Designing a nanobody against a Lupinus knottin

The site on this target, a Lupinus knottin of the scorpion toxin fold, presents exposed hydrophobic side chains on beta strands, bordered by polar groups. A binder has to cover the oily surface without leaving those groups buried and unpaired.

Target sequence: MAEAFVKKMTLFIVVTLLVWKIQPAECNALNYPLSPCSQPDCMDNCKRILRELYIIGFCANISSCICIYI

Starting nanobody: DVQLVESGGGLVHPGGSLRLSCAASGRTSNIRVMGWFRQAPGKDREFVAAIILRSGSTYYADSVQGRFTISRDNDKNSVYLQMNSLKPEDTAVYYCAAAVVEYDDGELKVEDYWGRGTQVTVSS

All structures and outcomes here are computed rather than measured, with each effect resting on how a structure prediction model scores the interface. Numbering runs sequentially along each chain, without an antibody scheme, and residues belong to the binder unless marked as the target's.

At the start, Phe47, Ala50 and Tyr59 gather around target Phe58, while Asp62 hydrogen-bonds to target Ala60 and Asn61. CDR3 lies against target Ile55 and Ile70. Each mutant is compared with the working design, the best one so far.

1. Problem: What follows from E107R and D112L, which remove two negative charges from CDR3? Solution: The pair is predicted to improve binding, and this mutant becomes the working design. Asp112 only grazes target Met43 and Ile55, whereas Leu112 rests against target Ile56, plausibly a better match for this nonpolar strand. Position 107 has no stable contact before or after, though its charge reversal may contribute.

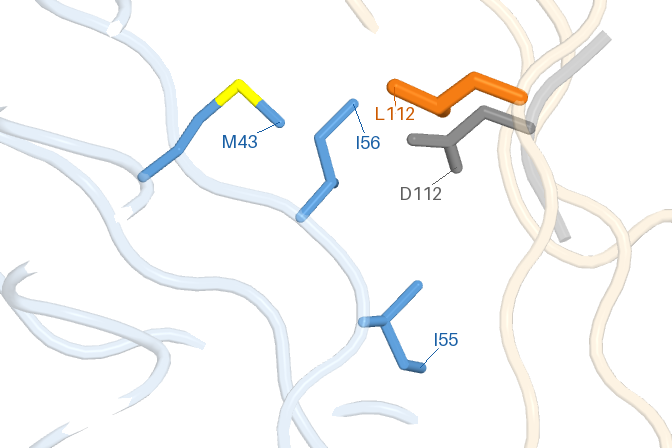
D112L near target Met43, Ile55 and Ile56, with the old side chain gray, the new one orange and target residues blue. Dashes in these pictures mark polar contacts in a single prediction; the text follows the consensus of the predictions, so the two can differ.

2. Problem: How does the design fare with R54F in CDR2 and L112V in CDR3? Solution: It is inferior by the score. In the working design, Arg54 brushes target Pro24 and Ala25, and Leu112 meets target Ile56. The mutant cannot be placed reliably, so the idea that valine is too short to reach remains conjecture.

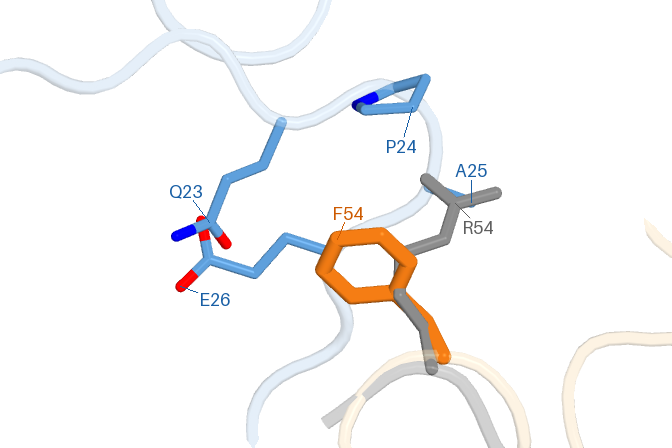
R54F beside target Gln23, Pro24, Ala25 and Glu26.

3. Problem: What comes of one mutation in each CDR, namely R32N, I52L and V110Y? Solution: Together they are expected to hurt. Asn32 meets target Cys27 and Ile55, where arginine made only glancing contacts, and Leu52 keeps target Cys27 while adding target Ile68. Tyr110, however, leaves target Ile55 for target Lys47 and Tyr54. Its ring may be too bulky for the spot that valine occupies.

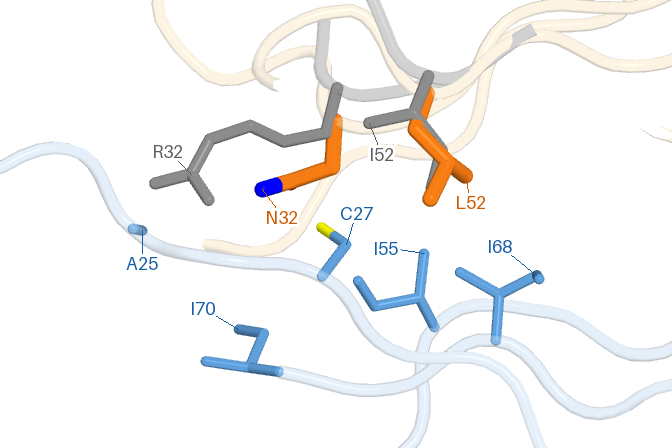
R32N and I52L with target Ala25, Cys27, Ile55, Ile68 and Ile70.

4. Problem: What happens when I52K in CDR2 and L112N in CDR3 make two aliphatic positions polar? Solution: The result is a predicted loss. Lys52 stays against target Cys27 and adds a hydrogen bond to its backbone, and Phe37 gains target Phe58. But Asn112 merely skims target Ile55 and Ile56, so the loss of leucine's hydrophobic contact may outweigh these additions.

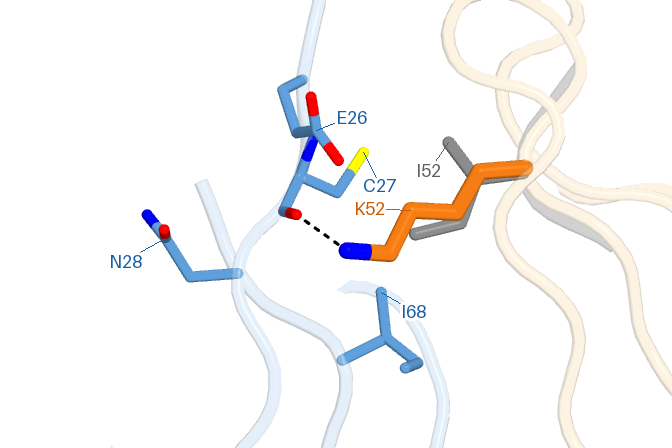
I52K among target Glu26, Cys27, Asn28 and Ile68.

5. Problem: What is the effect of replacing two tyrosines, through Y59D in CDR2 and Y103N in CDR3? Solution: The mutant is expected to be a weaker binder. Its placement is uncertain, but the old contacts offer a clue. Tyr59 covers target Ala29, Phe58, Ile66 and Ile68, while Tyr103 hardly reaches target Ile70. A short, charged aspartate probably suits the hydrophobic patch under position 59 poorly.

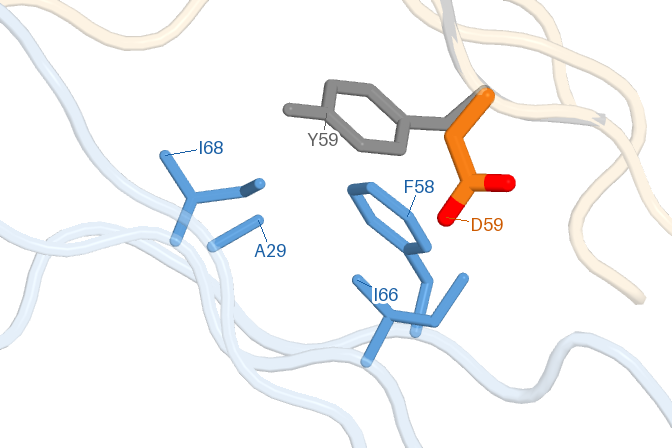
Y59D laid onto the earlier design's pose, with target Ala29, Phe58, Ile66 and Ile68.

6. Problem: How do the neighbouring CDR2 mutations R54M and S55T turn out? Solution: They are predicted to impair binding greatly. Arg54 lightly touches target Pro24 and Ala25, as Ser55 does target Glu26, and the mutant has no dependable pose. Removing a positive charge near that glutamate could matter, but such faint contacts do not explain so large an effect.

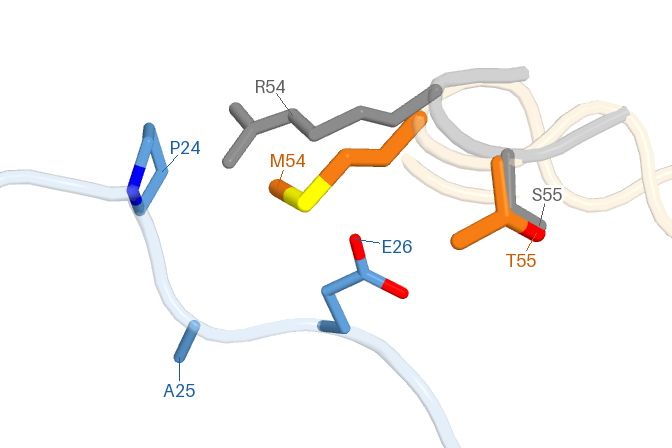
R54M and S55T laid onto the earlier design's pose, beside target Pro24, Ala25 and Glu26.

7. Problem: What results from N30G in CDR1 with Y103E and L108K in CDR3? Solution: This is a predicted gain, and all three mutations enter the working design. Position 30 has no lasting contact either way, and Glu103 gives up tyrosine's slight touch on target Ile70. Lys108 loses target Leu53 but keeps target Ile70, presumably through its hydrocarbon stem. These contacts leave the gain unexplained.

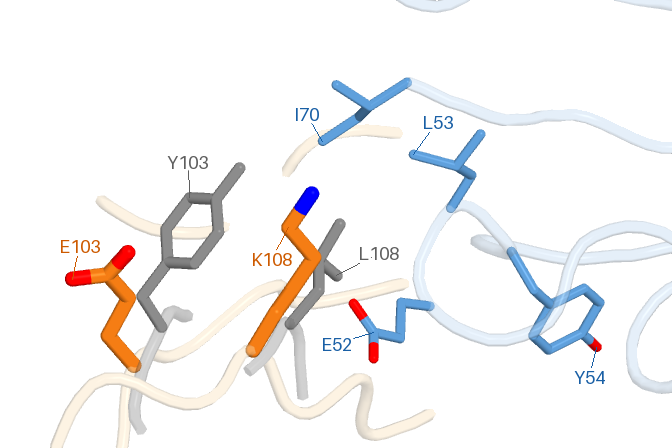
L108K and Y103E with target Glu52, Leu53, Tyr54 and Ile70.

8. Problem: How does a mutant carrying V33M in CDR1 and Y59L in CDR2 compare? Solution: It is far inferior by the score, and no trustworthy complex emerges. Val33 sits just within reach of target Ile55, Ile56 and Ile68, where a longer methionine might crowd the strands. Leucine keeps position 59 hydrophobic but may not cover the patch around target Phe58 as a flat ring does.

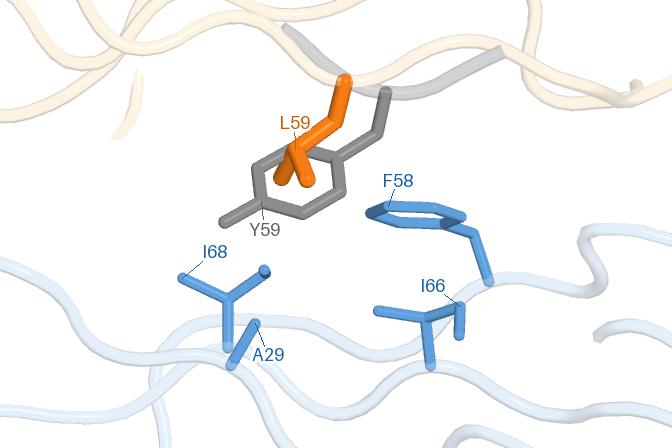
Y59L facing target Ala29, Phe58, Ile66 and Ile68.

9. Problem: What do V33H in CDR1 and A50G in CDR2 do together? Solution: They are expected to hurt badly. With the mutant's position unresolved, only the earlier contacts guide us. Glycine removes the methyl group that Ala50 sets against target Phe58, and histidine brings a larger, polar ring near the target isoleucines beside Val33. Either could be responsible.

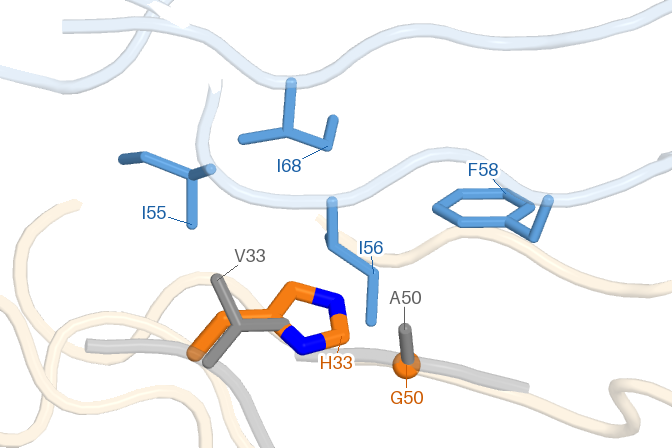
V33H and A50G with target Ile55, Ile56, Phe58 and Ile68.

10. Problem: What if A50S accompanies Y59L within CDR2? Solution: A large predicted loss follows, with no reliable binding geometry. Both original side chains touch target Phe58, so adding a hydroxyl and removing a ring may disturb the same hydrophobic cluster. Y59L is shared with mutant 8, which casts suspicion on it without isolating it.

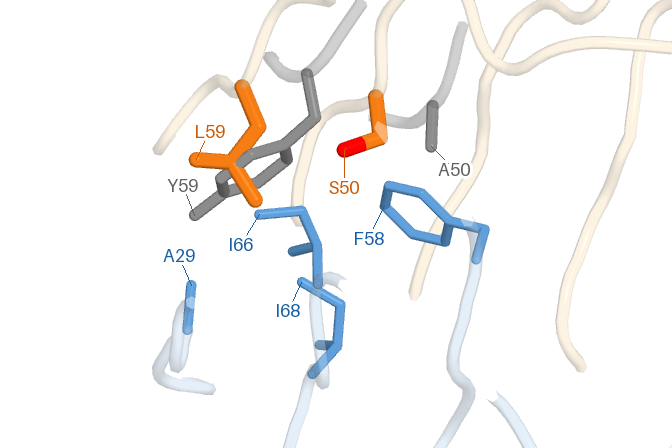
Y59L and A50S near target Ala29, Phe58, Ile66 and Ile68.

11. Problem: How does trimming CDR2 side chains with I52G and Y59F affect the design? Solution: The mutations are predicted to impair binding. Gly52 retains little of isoleucine's contact with target Cys27. Phe59 holds target Ala29 and Ile68 but loses target Phe58 and Ile66. Reduced hydrophobic cover is a plausible cause, despite a new salt bridge between Arg32 and target Glu26.

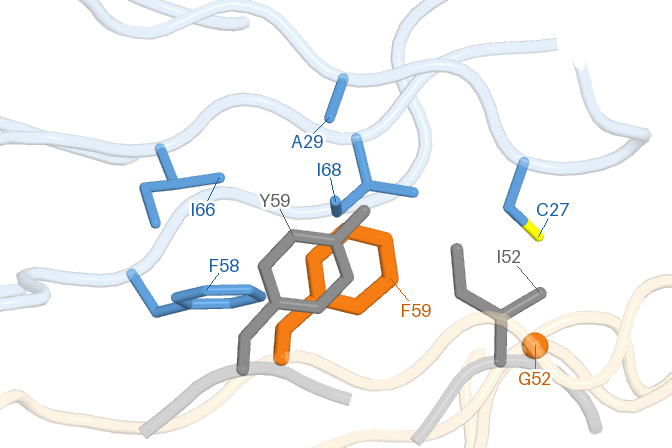
Y59F and I52G with target Cys27, Ala29, Phe58, Ile66 and Ile68.

12. Problem: What comes of enlarging two small residues, by S55L in CDR2 and A99I in CDR3? Solution: A much weaker binder is expected, and its pose is unsettled. Ser55 has no consistent partner in the working design, while Ala99 already grazes target Ile55 and Ile56. There may be too little room there for a branched isoleucine, although Leu55 could also be at fault.

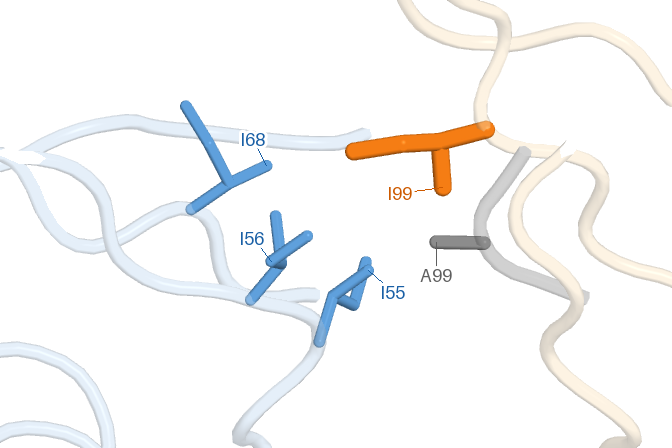
A99I beside target Ile55, Ile56 and Ile68.

13. Problem: How do A50S in CDR2 and V110I in CDR3 fare? Solution: The mutant is inferior by the score. Ser50 still meets target Phe58, Ile110 still meets target Ile55, and Ile52 adds target Ile68. The contacts give no clear reason, though burying serine's hydroxyl against a nonpolar ring could carry a cost.

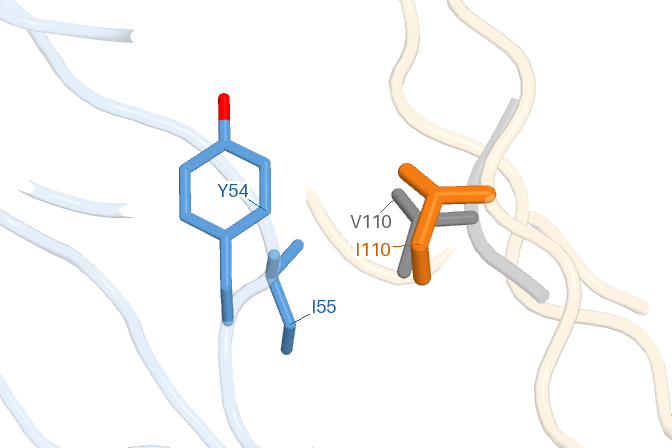
V110I next to target Tyr54 and Ile55.

14. Problem: What is the outcome of V101I and V110S, which replace two CDR3 valines? Solution: They are predicted to improve binding greatly, and both join the working design. Ile101 settles against target Ile55 and Ile70, where valine only brushed the former. Ser110 keeps target Ile55, adds target Tyr54 and hydrogen-bonds to the target Ile55 backbone. Elsewhere, Val33 gains target Ile56 as Leu112 loses it, and Phe37 gains target Met43 and Phe58. The smaller serine may let the surfaces draw closer, though neither mutation is tested alone.

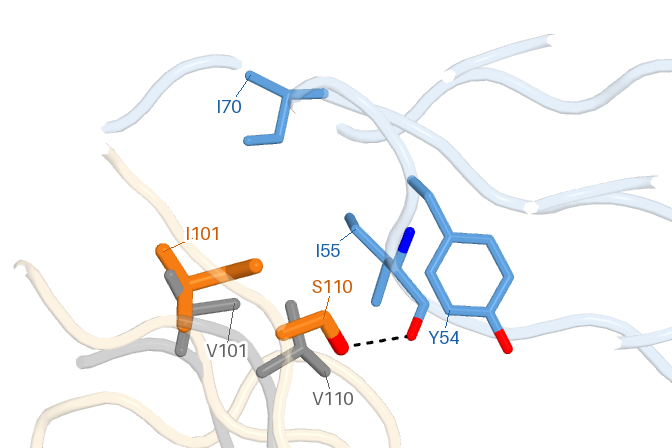
V110S and V101I with target Tyr54, Ile55 and Ile70.

15. Problem: What follows from R32K in CDR1 with I101V and K108R in CDR3? Solution: The score is essentially unchanged, and the working design stays. Lys32 touches target Ile55 as arginine did, while Val101 keeps only target Ile70. Arg108 retains target Ile70, adding target Leu53 and a hydrogen bond to the target Glu52 backbone. Leu112 regains target Ile56, but Phe37 loses target Phe58 and Ala99 loses target Ile55. These changes may simply cancel.

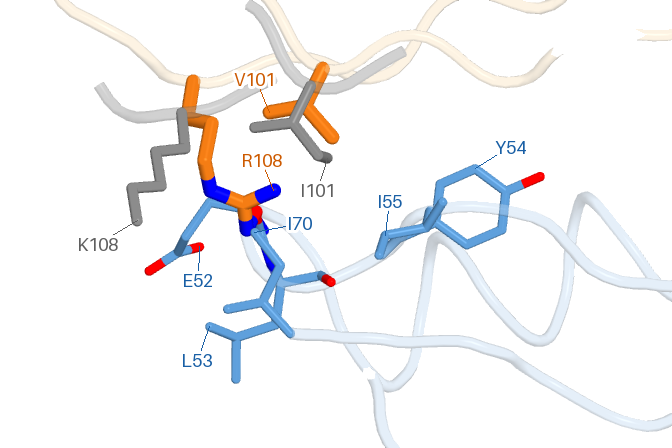
K108R and I101V with target Glu52, Leu53, Tyr54, Ile55 and Ile70.

16. Problem: How does the design respond to Y59I in CDR2 and S110R in CDR3? Solution: The predicted loss is large. Ile59 keeps tyrosine's partners except target Ala29. Arg110 hydrogen-bonds to the backbone of target Glu52 and Tyr54 but leaves target Ile55. Although Leu112 recovers target Ile56, Phe37, Arg54 and Ala99 part from target Met43, Pro24 and Ile55, respectively. Such scattered losses suggest that the whole binder shifts.

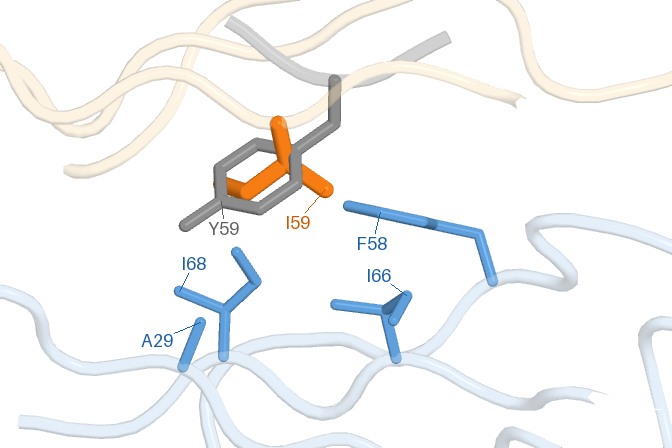
Y59I against target Ala29, Phe58, Ile66 and Ile68.

The best design overall is mutant 14, far superior to the start by the score and with a confidently predicted interface. It carries N30G, V101I, Y103E, E107R, L108K, V110S and D112L.

Final sequence: DVQLVESGGGLVHPGGSLRLSCAASGRTSGIRVMGWFRQAPGKDREFVAAIILRSGSTYYADSVQGRFTISRDNDKNSVYLQMNSLKPEDTAVYYCAAAVIEEDDGRKKSELYWGRGTQVTVSS

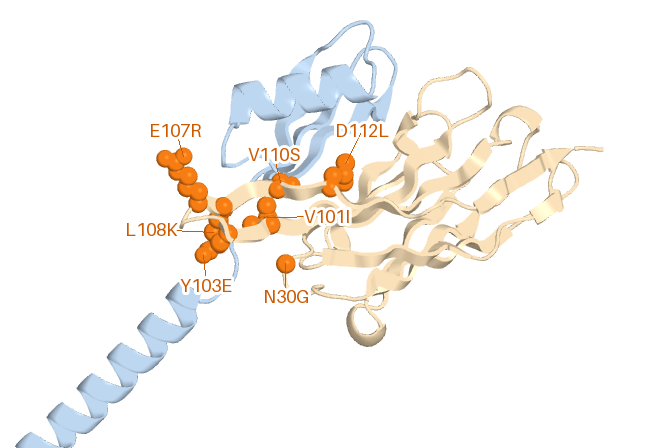
The whole final complex, with the target pale blue, the binder pale orange and side chains that differ from the start as orange spheres.

The predictions favor close hydrophobic cover of the target's strands, though every preference here is inferred from combined mutations. Around target Phe58, they favor Tyr59, a small nonpolar Ala50 and the framework rings Phe37 and Phe47, with aliphatic Ile52 nearby on target Cys27 and Ile68. Around target Ile55 and Ile56, they favor compact Val33 and Ala99, aliphatic Ile101 and a small Ser110 that can hydrogen-bond to the target backbone. At the rim, Leu112 lies on target Met43, Arg54 on target Pro24 and Lys108 on target Ile70. Asp62 keeps its hydrogen bonds, and Arg107 forms a salt bridge with target Glu52.

The predictions argue against replacing Tyr59, even with another hydrophobic residue, against altering Ala50, Ile52, Arg54 or Ser55, and against adding bulk at positions 33, 99 or 110. They also discourage trading hydrophobic cover for extra hydrogen bonds or salt bridges.